User: The surface this nanobody covers on bacterial ribosomal protein uL23 takes in the N-terminal stretch, an acidic helix end, and a hydrophobic patch beside the C-terminal loop.

Target: MKDPRDIIIAPHISERSMMDMEEKGWYTFKVALKSNKTEIKSAIEEIFDVAVEKVTTNRMPGKKRRMGHTQGRTPKWKKARVKLAEGDRIEIFEGV

Starting binder: QVQLVESGGGLVQAGGSLRLSCAASGFDFDKHAIHWYRQAPGKEREWVAAIRSRGSFTHYADSVKGRFTISRDNAKNTVYLQMNSLKPEDTAVYYCNVIFIDSDYGMEDYWGQGTQVTVSS

Modelled complex:
């Protein structure tokens, strides 16, 4: 098994995704471009100690940016949306 | 405060065994997966094994399958790594780890200070 930390890069948080996390049990992550749904499911389960019911993925184009005299794009990335089994959740750690 | 304290490391001959312990505090141990990583000198930290809060859900790196066994005792807030058939390649500092999503919505790791395992040929 690959290191799950090589597959799950970061939570992908927006106001919209935060509402989905709390209301519907869907969580959104930035994941490795070369990952597949099976790898993503296993990695989330191992990292967060949850059961994953469903995974969907989208390959996201970079965003256009104006940079002085030129335009450029941010790098491509893969977005994963995961549905946790009923009763499972990923808690936000508040720290000290 | 979140704390993880590893113990049980030492010097052992190839083919021998060691049992590592990771004592945890400062978080709800019963609801979190615990991981073991290791780091040999001059190399990047390498994932070894994971155990979910239910001790029957365990996973291993291919390099340790069949030789290492991870277990947990939730009453003692402790995770164990039983290491059998040790090889010189297993020489490393062994760390336990827990991961959270923090209040800034990033992934935050907590690590112990590590315990040294040295396997002589």

How do the two meet?

Model: Nothing here is measured: the structures and binding effects are all computational predictions. Numbering runs sequentially along each chain, without an antibody scheme. The binder's CDR3 covers the hydrophobic patch around target P11, F48, I92 and F93. CDR1 and CDR2 meet target E46 and D49, while the framework rests against the target's N terminus. Each design is compared with the incumbent, the best so far.

User: Do A to Q at position 33 and Y to D at position 105 make this a weaker binder?

Model: Yes, it is predicted to be weaker. Binder A33 in CDR1 grazes target E46, I47 and D49, while Y105 in CDR3 rests against target I13, M18 and I92. The variant cannot be placed reliably. Aspartate probably suits those greasy neighbours poorly, but either mutation could be responsible.

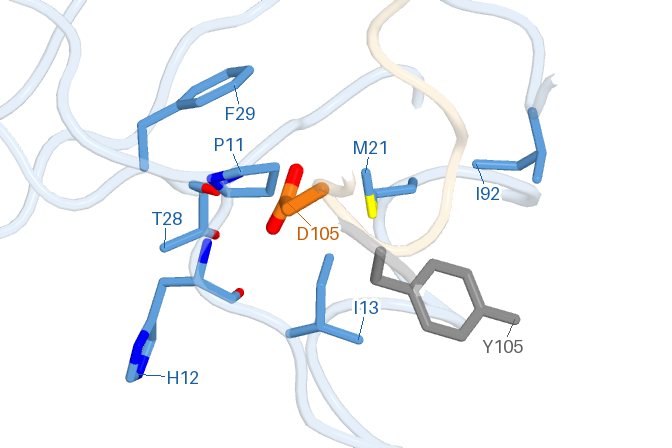
Y to D at position 105, overlaid on the earlier pose near target I13, M21 and I92, with the old side chain gray, the new one orange and target residues blue. Dashes in these pictures mark polar contacts in a single prediction; the discussion ignores those that don't recur across predictions.

User: Tell me whether A to I at position 33, alone, improves affinity.

Model: No, predicted affinity drops. The small binder A33 sits at the end of the target's helix, where a branched isoleucine may not fit. Crowding is only an inference, since the new contacts are uncertain.

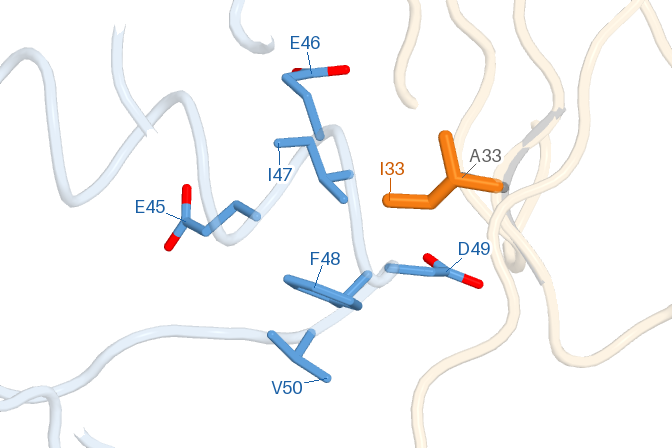
A to I at position 33, overlaid on the earlier pose beside target E46, I47 and D49.

User: Claim: F to Y at position 100 gives a better binder than the incumbent. Agree or disagree?

Model: Disagree; it is predicted to bind worse. Binder F100 in CDR3 lies against target F93. The added hydroxyl may be costly to bury there, though no dependable pose is available to show it.

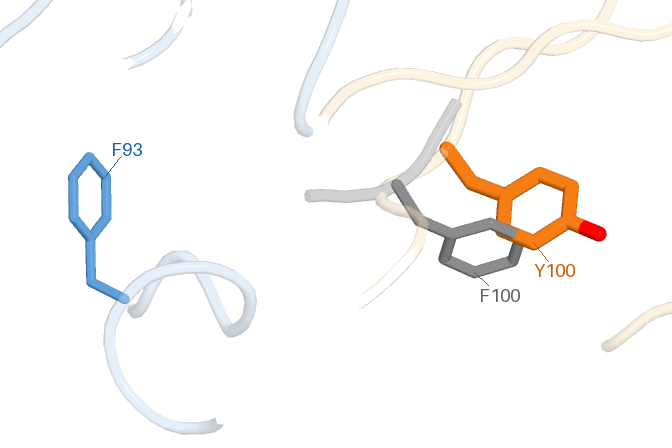
F to Y at position 100, beside target F93.

User: With A to L at position 33 and N to K at position 97, would binding suffer?

Model: Yes, modelled binding would suffer. Binder N97, at the base of CDR3, has no consistent target contact, and the variant's placement is unclear. Leucine may crowd the target's helix end, but the lysine's effect cannot be separated out.

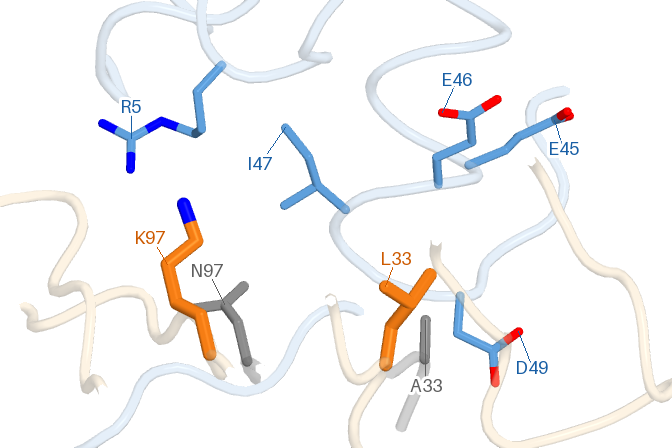
A to L at position 33 and N to K at position 97, with target R5, E46, I47 and D49.

User: Do D to R at position 102 and D to E at position 109 weaken binding?

Model: Yes, in the predictions they do. In CDR3, binder D102 only brushes target I92 and F93, whereas binder D109 forms a salt bridge with target R5. Glutamate keeps the charge but might overreach that partner. With a charge reversal alongside and no trustworthy pose, the cause stays open.

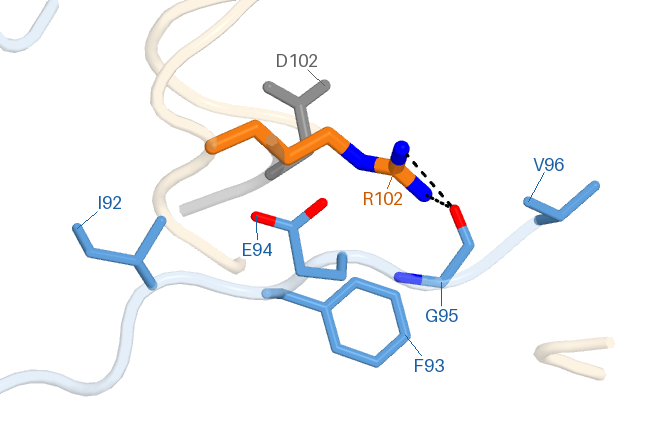
D to R at position 102, near target I92, F93 and E94.

User: Does G to Y at position 106 make the binder weaker?

Model: No, predicted binding is about unchanged, and the incumbent stays. Binder G106 in CDR3 skims target P11, and the tyrosine finds no lasting partner. Binder Y105 gains contact with target M21, while binder S103 loses its backbone hydrogen bond to target F93, so these shifts may cancel.

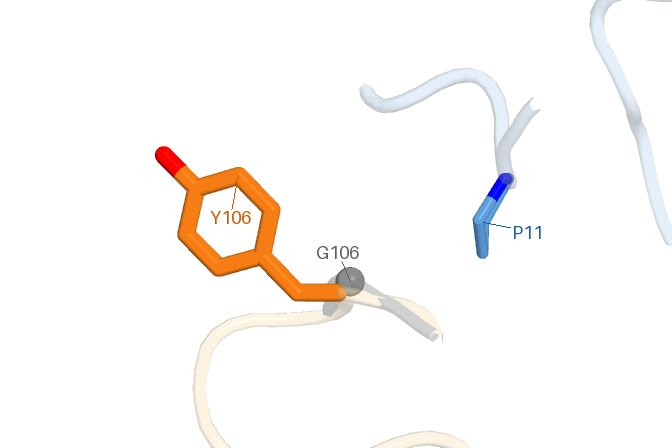
G to Y at position 106, near target P11.

User: Tell me whether I to P at position 101 improves affinity.

Model: No, computed affinity drops. Binder I101 in CDR3 nestles among target P11, F29, F48, I90 and I92, and its backbone hydrogen bonds with that of target F93. The variant has no reliable pose. Proline has less reach and lacks an amide hydrogen, so it could disturb both the packing and the backbone pairing.

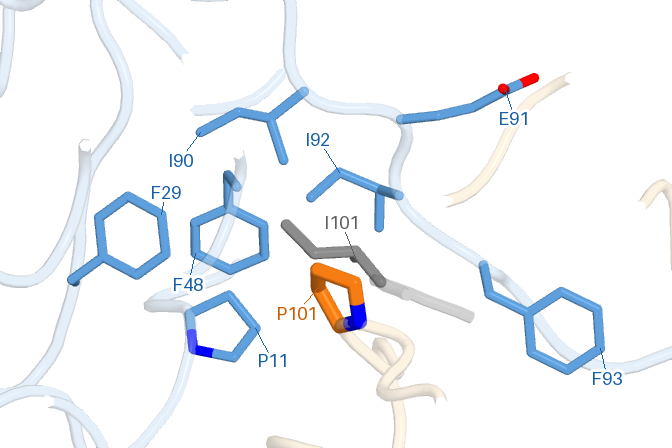
I to P at position 101, among target P11, F29, F48, I90, I92 and F93.

User: Claim: R to L at position 52 with Y to W at position 105 beats the incumbent. Agree or disagree?

Model: Disagree; it is expected to bind worse. Binder R52 in CDR2 makes a salt bridge with target D49 and a hydrogen bond to the backbone of target V50. A leucine side chain can make neither. Tryptophan may also fit poorly near target I13 and M18, but the new arrangement is unresolved.

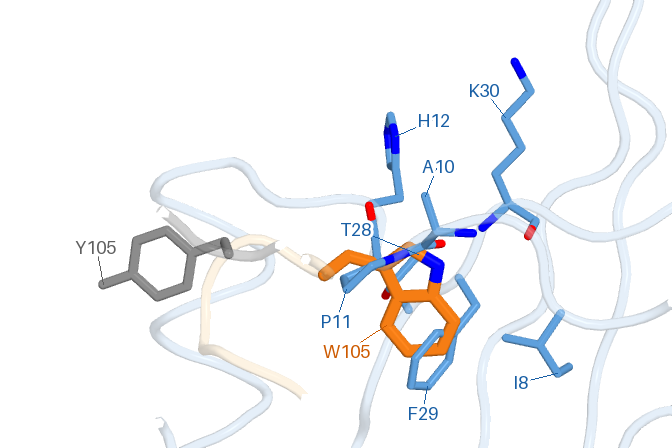
Y to W at position 105, overlaid on the earlier pose near target P11, H12 and F29.

User: With I to A at position 99 and D to T at position 102, would binding suffer?

Model: No, predicted binding would actually improve, and both mutations enter the incumbent. Binder I99 in CDR3 presses against target R5 and I47, whereas alanine only grazes them and target F48. Binder T102 brushes target I92 and F93 as the aspartate does, and binder M107 loses its contact with target I47. These contacts do not explain the gain. Relief from crowding, or removal of a charge beside hydrophobic residues, is plausible.

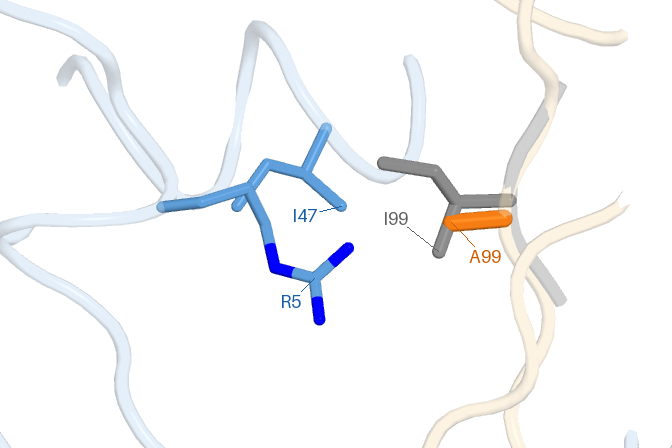
I to A at position 99, beside target R5 and I47.

User: Do I to V at position 101 and Y to F at position 105 weaken binding?

Model: Yes, they are predicted to. Binder V101 keeps the backbone bond to target F93 and most of the packing, but no longer reaches target F29. Binder F105 contacts target I13 and M18, like the incumbent's tyrosine. An underfilled pocket is a likely reason, although the missing hydroxyl could also matter.

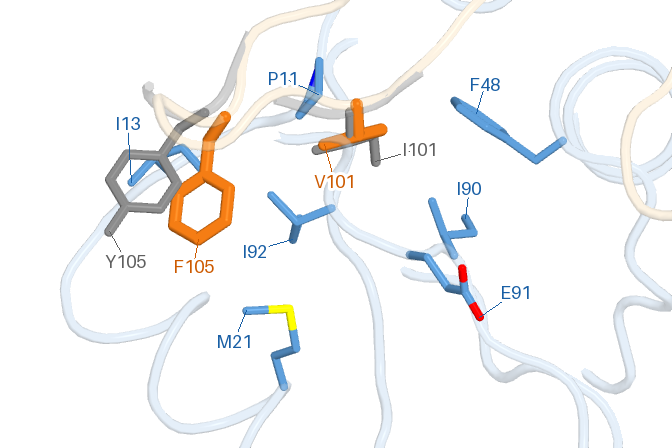
I to V at position 101 and Y to F at position 105, with target P11, I13, F48 and I92.

User: Do S to G at position 53 and D to K at position 109 make a weaker binder?

Model: Yes, far weaker by prediction. Binder S53 in CDR2 hydrogen bonds to target D49 through both side chain and backbone, and glycine removes the hydroxyl. Lysine puts a positive charge where binder D109 pairs with target R5. No convincing pose emerges, but a lost bond combined with repulsion could account for the fall.

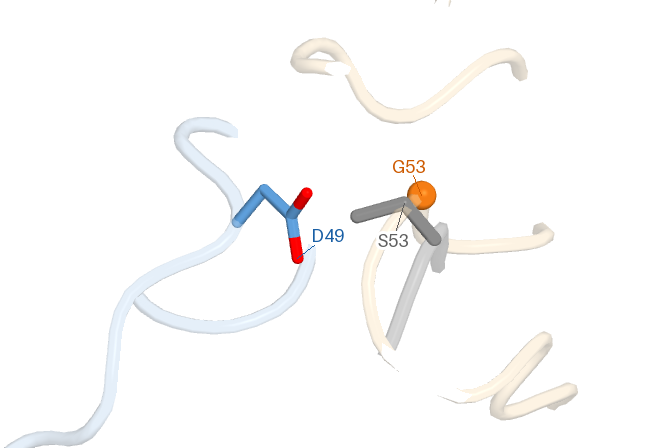
S to G at position 53, beside target D49.

User: Tell me whether S to E at position 53 improves affinity.

Model: No, modelled affinity drops. Binder E53 keeps only the backbone bond to target D49. Binder R52 shifts its salt bridge from target D49 to E46 and loses its bond to target V50. New contacts, from binder A50 to target E46 and from the backbone of binder R54 to target D49, apparently fail to compensate. An acid next to target D49 probably unsettles this network.

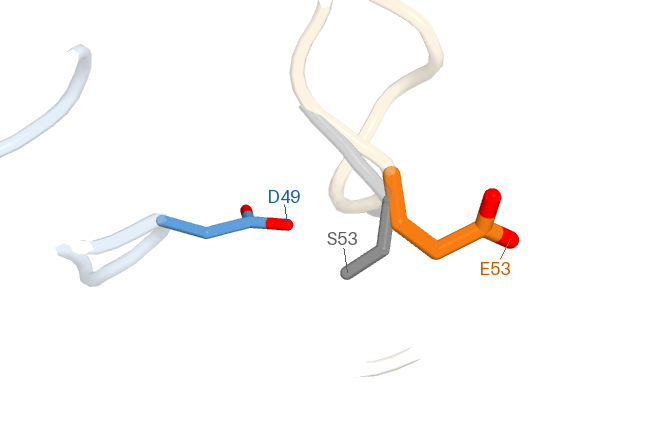
S to E at position 53, beside target D49.

User: Claim: F to M at position 100 binds better than the incumbent. Agree or disagree?

Model: Disagree; it is predicted to be about equal, so phenylalanine stays. Methionine also lies against target F93, suggesting that a flexible nonpolar chain can stand in for the ring. Elsewhere, binder D62 loses its hydrogen bond to the backbone of target M1.

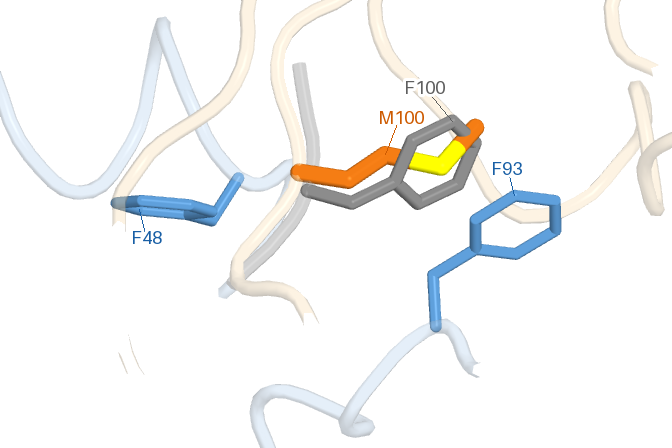
F to M at position 100, near target F48 and F93.

User: With A to H at position 33 and R to K at position 52, would binding suffer?

Model: Yes, computed binding would suffer greatly. In the incumbent, binder R52 lies along target E45, E46 and D49, bonding to D49 and the V50 backbone. Lysine keeps the charge but lacks arginine's broad fan of hydrogen bond donors, and histidine adds bulk nearby. Either could contribute, as the variant cannot be positioned with confidence.

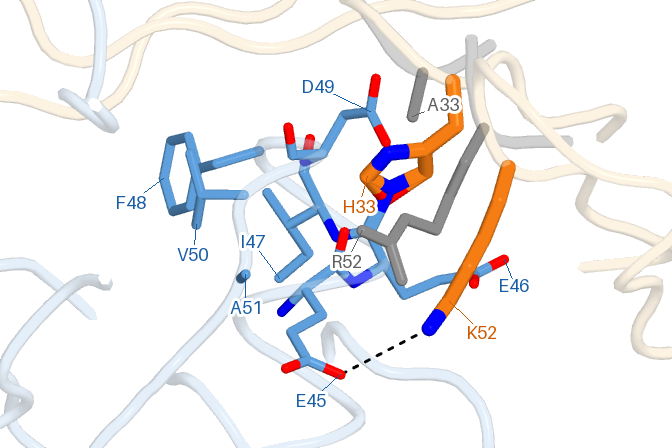
A to H at position 33 and R to K at position 52, with target E45, E46, D49 and V50.

User: Do H to R at position 32 and G to R at position 106 weaken binding?

Model: No, they strengthen predicted binding, and both are carried forward. Binder H32 in CDR1 hardly reaches target D49, whereas arginine hydrogen bonds to the backbone of target I47. Binder A33 now settles against target D49, while binder R106 only skims target P11, much like glycine. Exposed carbonyls at a helix end suit arginine, which points toward position 32, but neither mutation is tested alone.

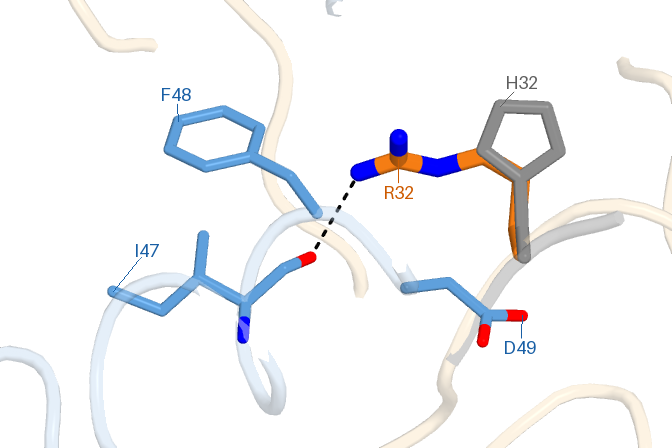
H to R at position 32, beside target I47, F48 and D49.

User: Do F to V at position 100 and T to P at position 102 make the binder weaker?

Model: Yes, it is predicted to be much weaker. Valine may be too short to replace binder F100 against target F93. Binder T102 makes only glancing contact with target I92 and F93, but it lies between binder I101 and S103, whose backbones pair with target F93. Proline could distort that stretch, though the resulting geometry is unknown.

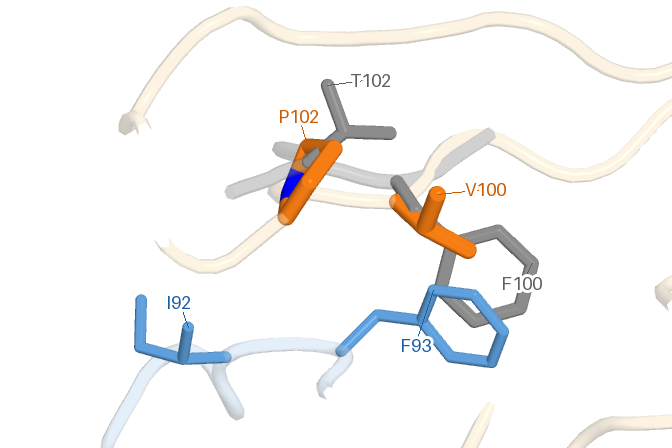
F to V at position 100 and T to P at position 102, with target I92 and F93.

User: Tell me whether D to Y at position 109 improves affinity.

Model: No, expected affinity drops. Tyrosine leans on target R5 but gives up the salt bridge. Binder Y37 and W111 gain contact with that arginine as binder M107 loses it, and binder R32 loses its bond to target I47. The added packing seems a poor exchange for these polar interactions.

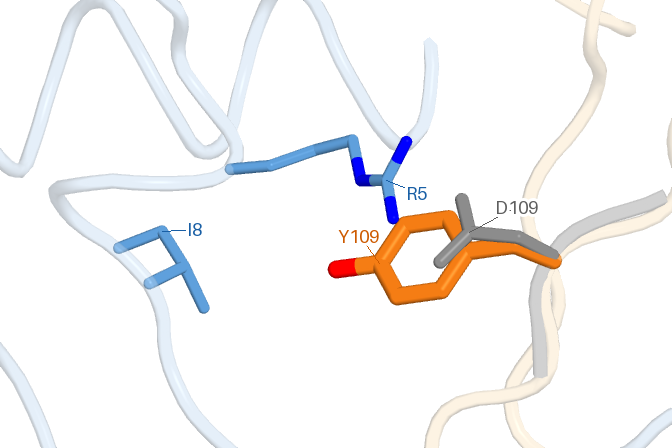
D to Y at position 109, near target R5 and I8.

User: Claim: A to R at position 33 with I to M at position 34 beats the incumbent. Agree or disagree?

Model: Disagree; it is modelled to bind far worse. Binder A33 sits snugly against target D49, while its CDR1 neighbour I34 has no regular target contact. No credible pose is found. Arginine may be too large despite the acidic surroundings, and methionine might disturb the loop's support.

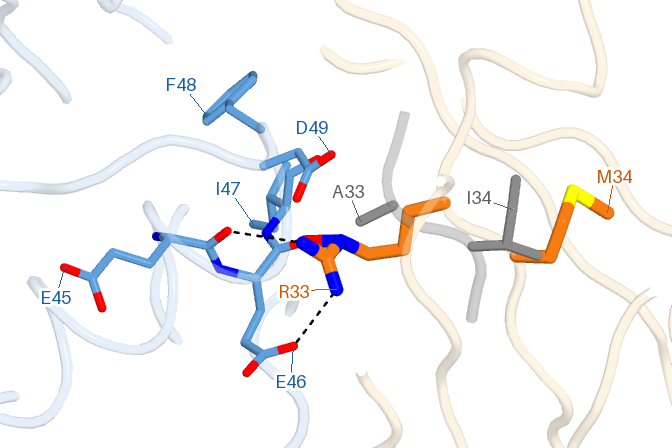
A to R at position 33 and I to M at position 34, with target E46, I47 and D49.

User: With F to I at position 57, would binding suffer?

Model: No, predicted binding would improve, making this the incumbent. Binder F57 in CDR2 has no persistent target contact, and isoleucine just brushes target E46. Binder D62 also loses its bond to target M1. These small changes leave the improvement unexplained.

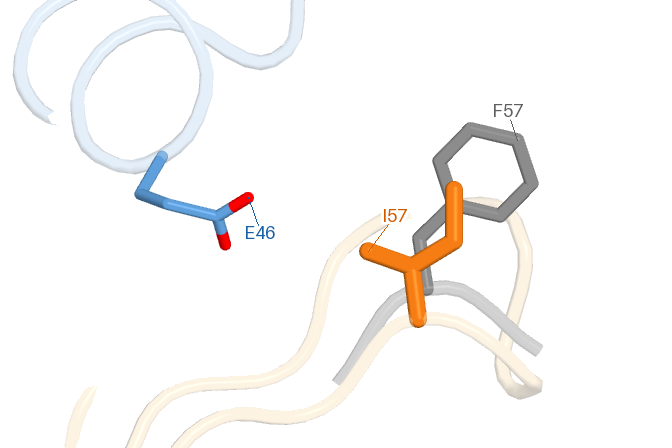
F to I at position 57, near target E46.

User: Which design is best overall?

Model: It is this sequence: QVQLVESGGGLVQAGGSLRLSCAASGFDFDKRAIHWYRQAPGKEREWVAAIRSRGSITHYADSVKGRFTISRDNAKNTVYLQMNSLKPEDTAVYYCNVAFITSDYRMEDYWGQGTQVTVSS

It carries H to R at position 32, F to I at position 57, I to A at position 99, D to T at position 102 and G to R at position 106. It is predicted to bind far better than the start, with moderate confidence in the modelled interface.

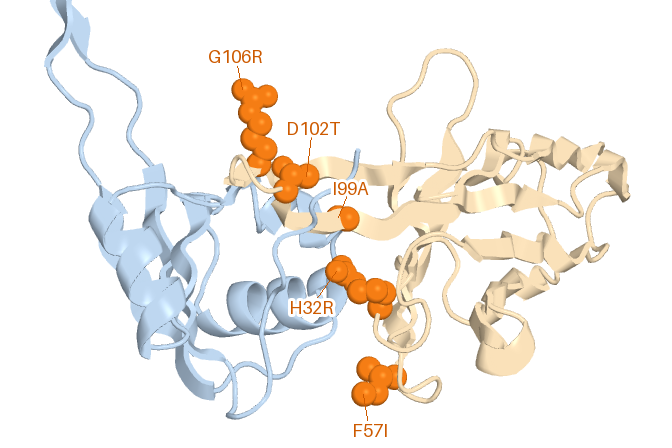
The whole final complex, with the target pale blue, the binder pale orange and side chains that differ from the start as orange spheres.

User: What does this target want from a binder?

Model: At the hydrophobic patch, the predictions favor isoleucine at binder position 101, reaching target F29, within a CDR3 backbone that pairs with target F93. Position 100 suits phenylalanine or methionine, and binder Y105 and M107 cover the adjoining nonpolar surface.

At the helix end, they favor hydrogen bond donors: binder R32 toward the backbone of target I47, binder R52 and S53 toward target D49, and a small alanine at position 33. Target R5 is best met by binder D109. The favored design also has A99, T102, R106 and I57, whose contributions are less clear. Binder H35 and H59 hold target E46, and binder Y37 and W47 cover the target's N terminus, though no mutation tests them.

The predictions argue against bulk at position 33, an acid at 53, tyrosine at 100 and replacing the aspartate at 109. Designs with proline at 101 or 102, or with substitutes for binder R52 or Y105, also fare worse, although most of that evidence comes from paired mutations.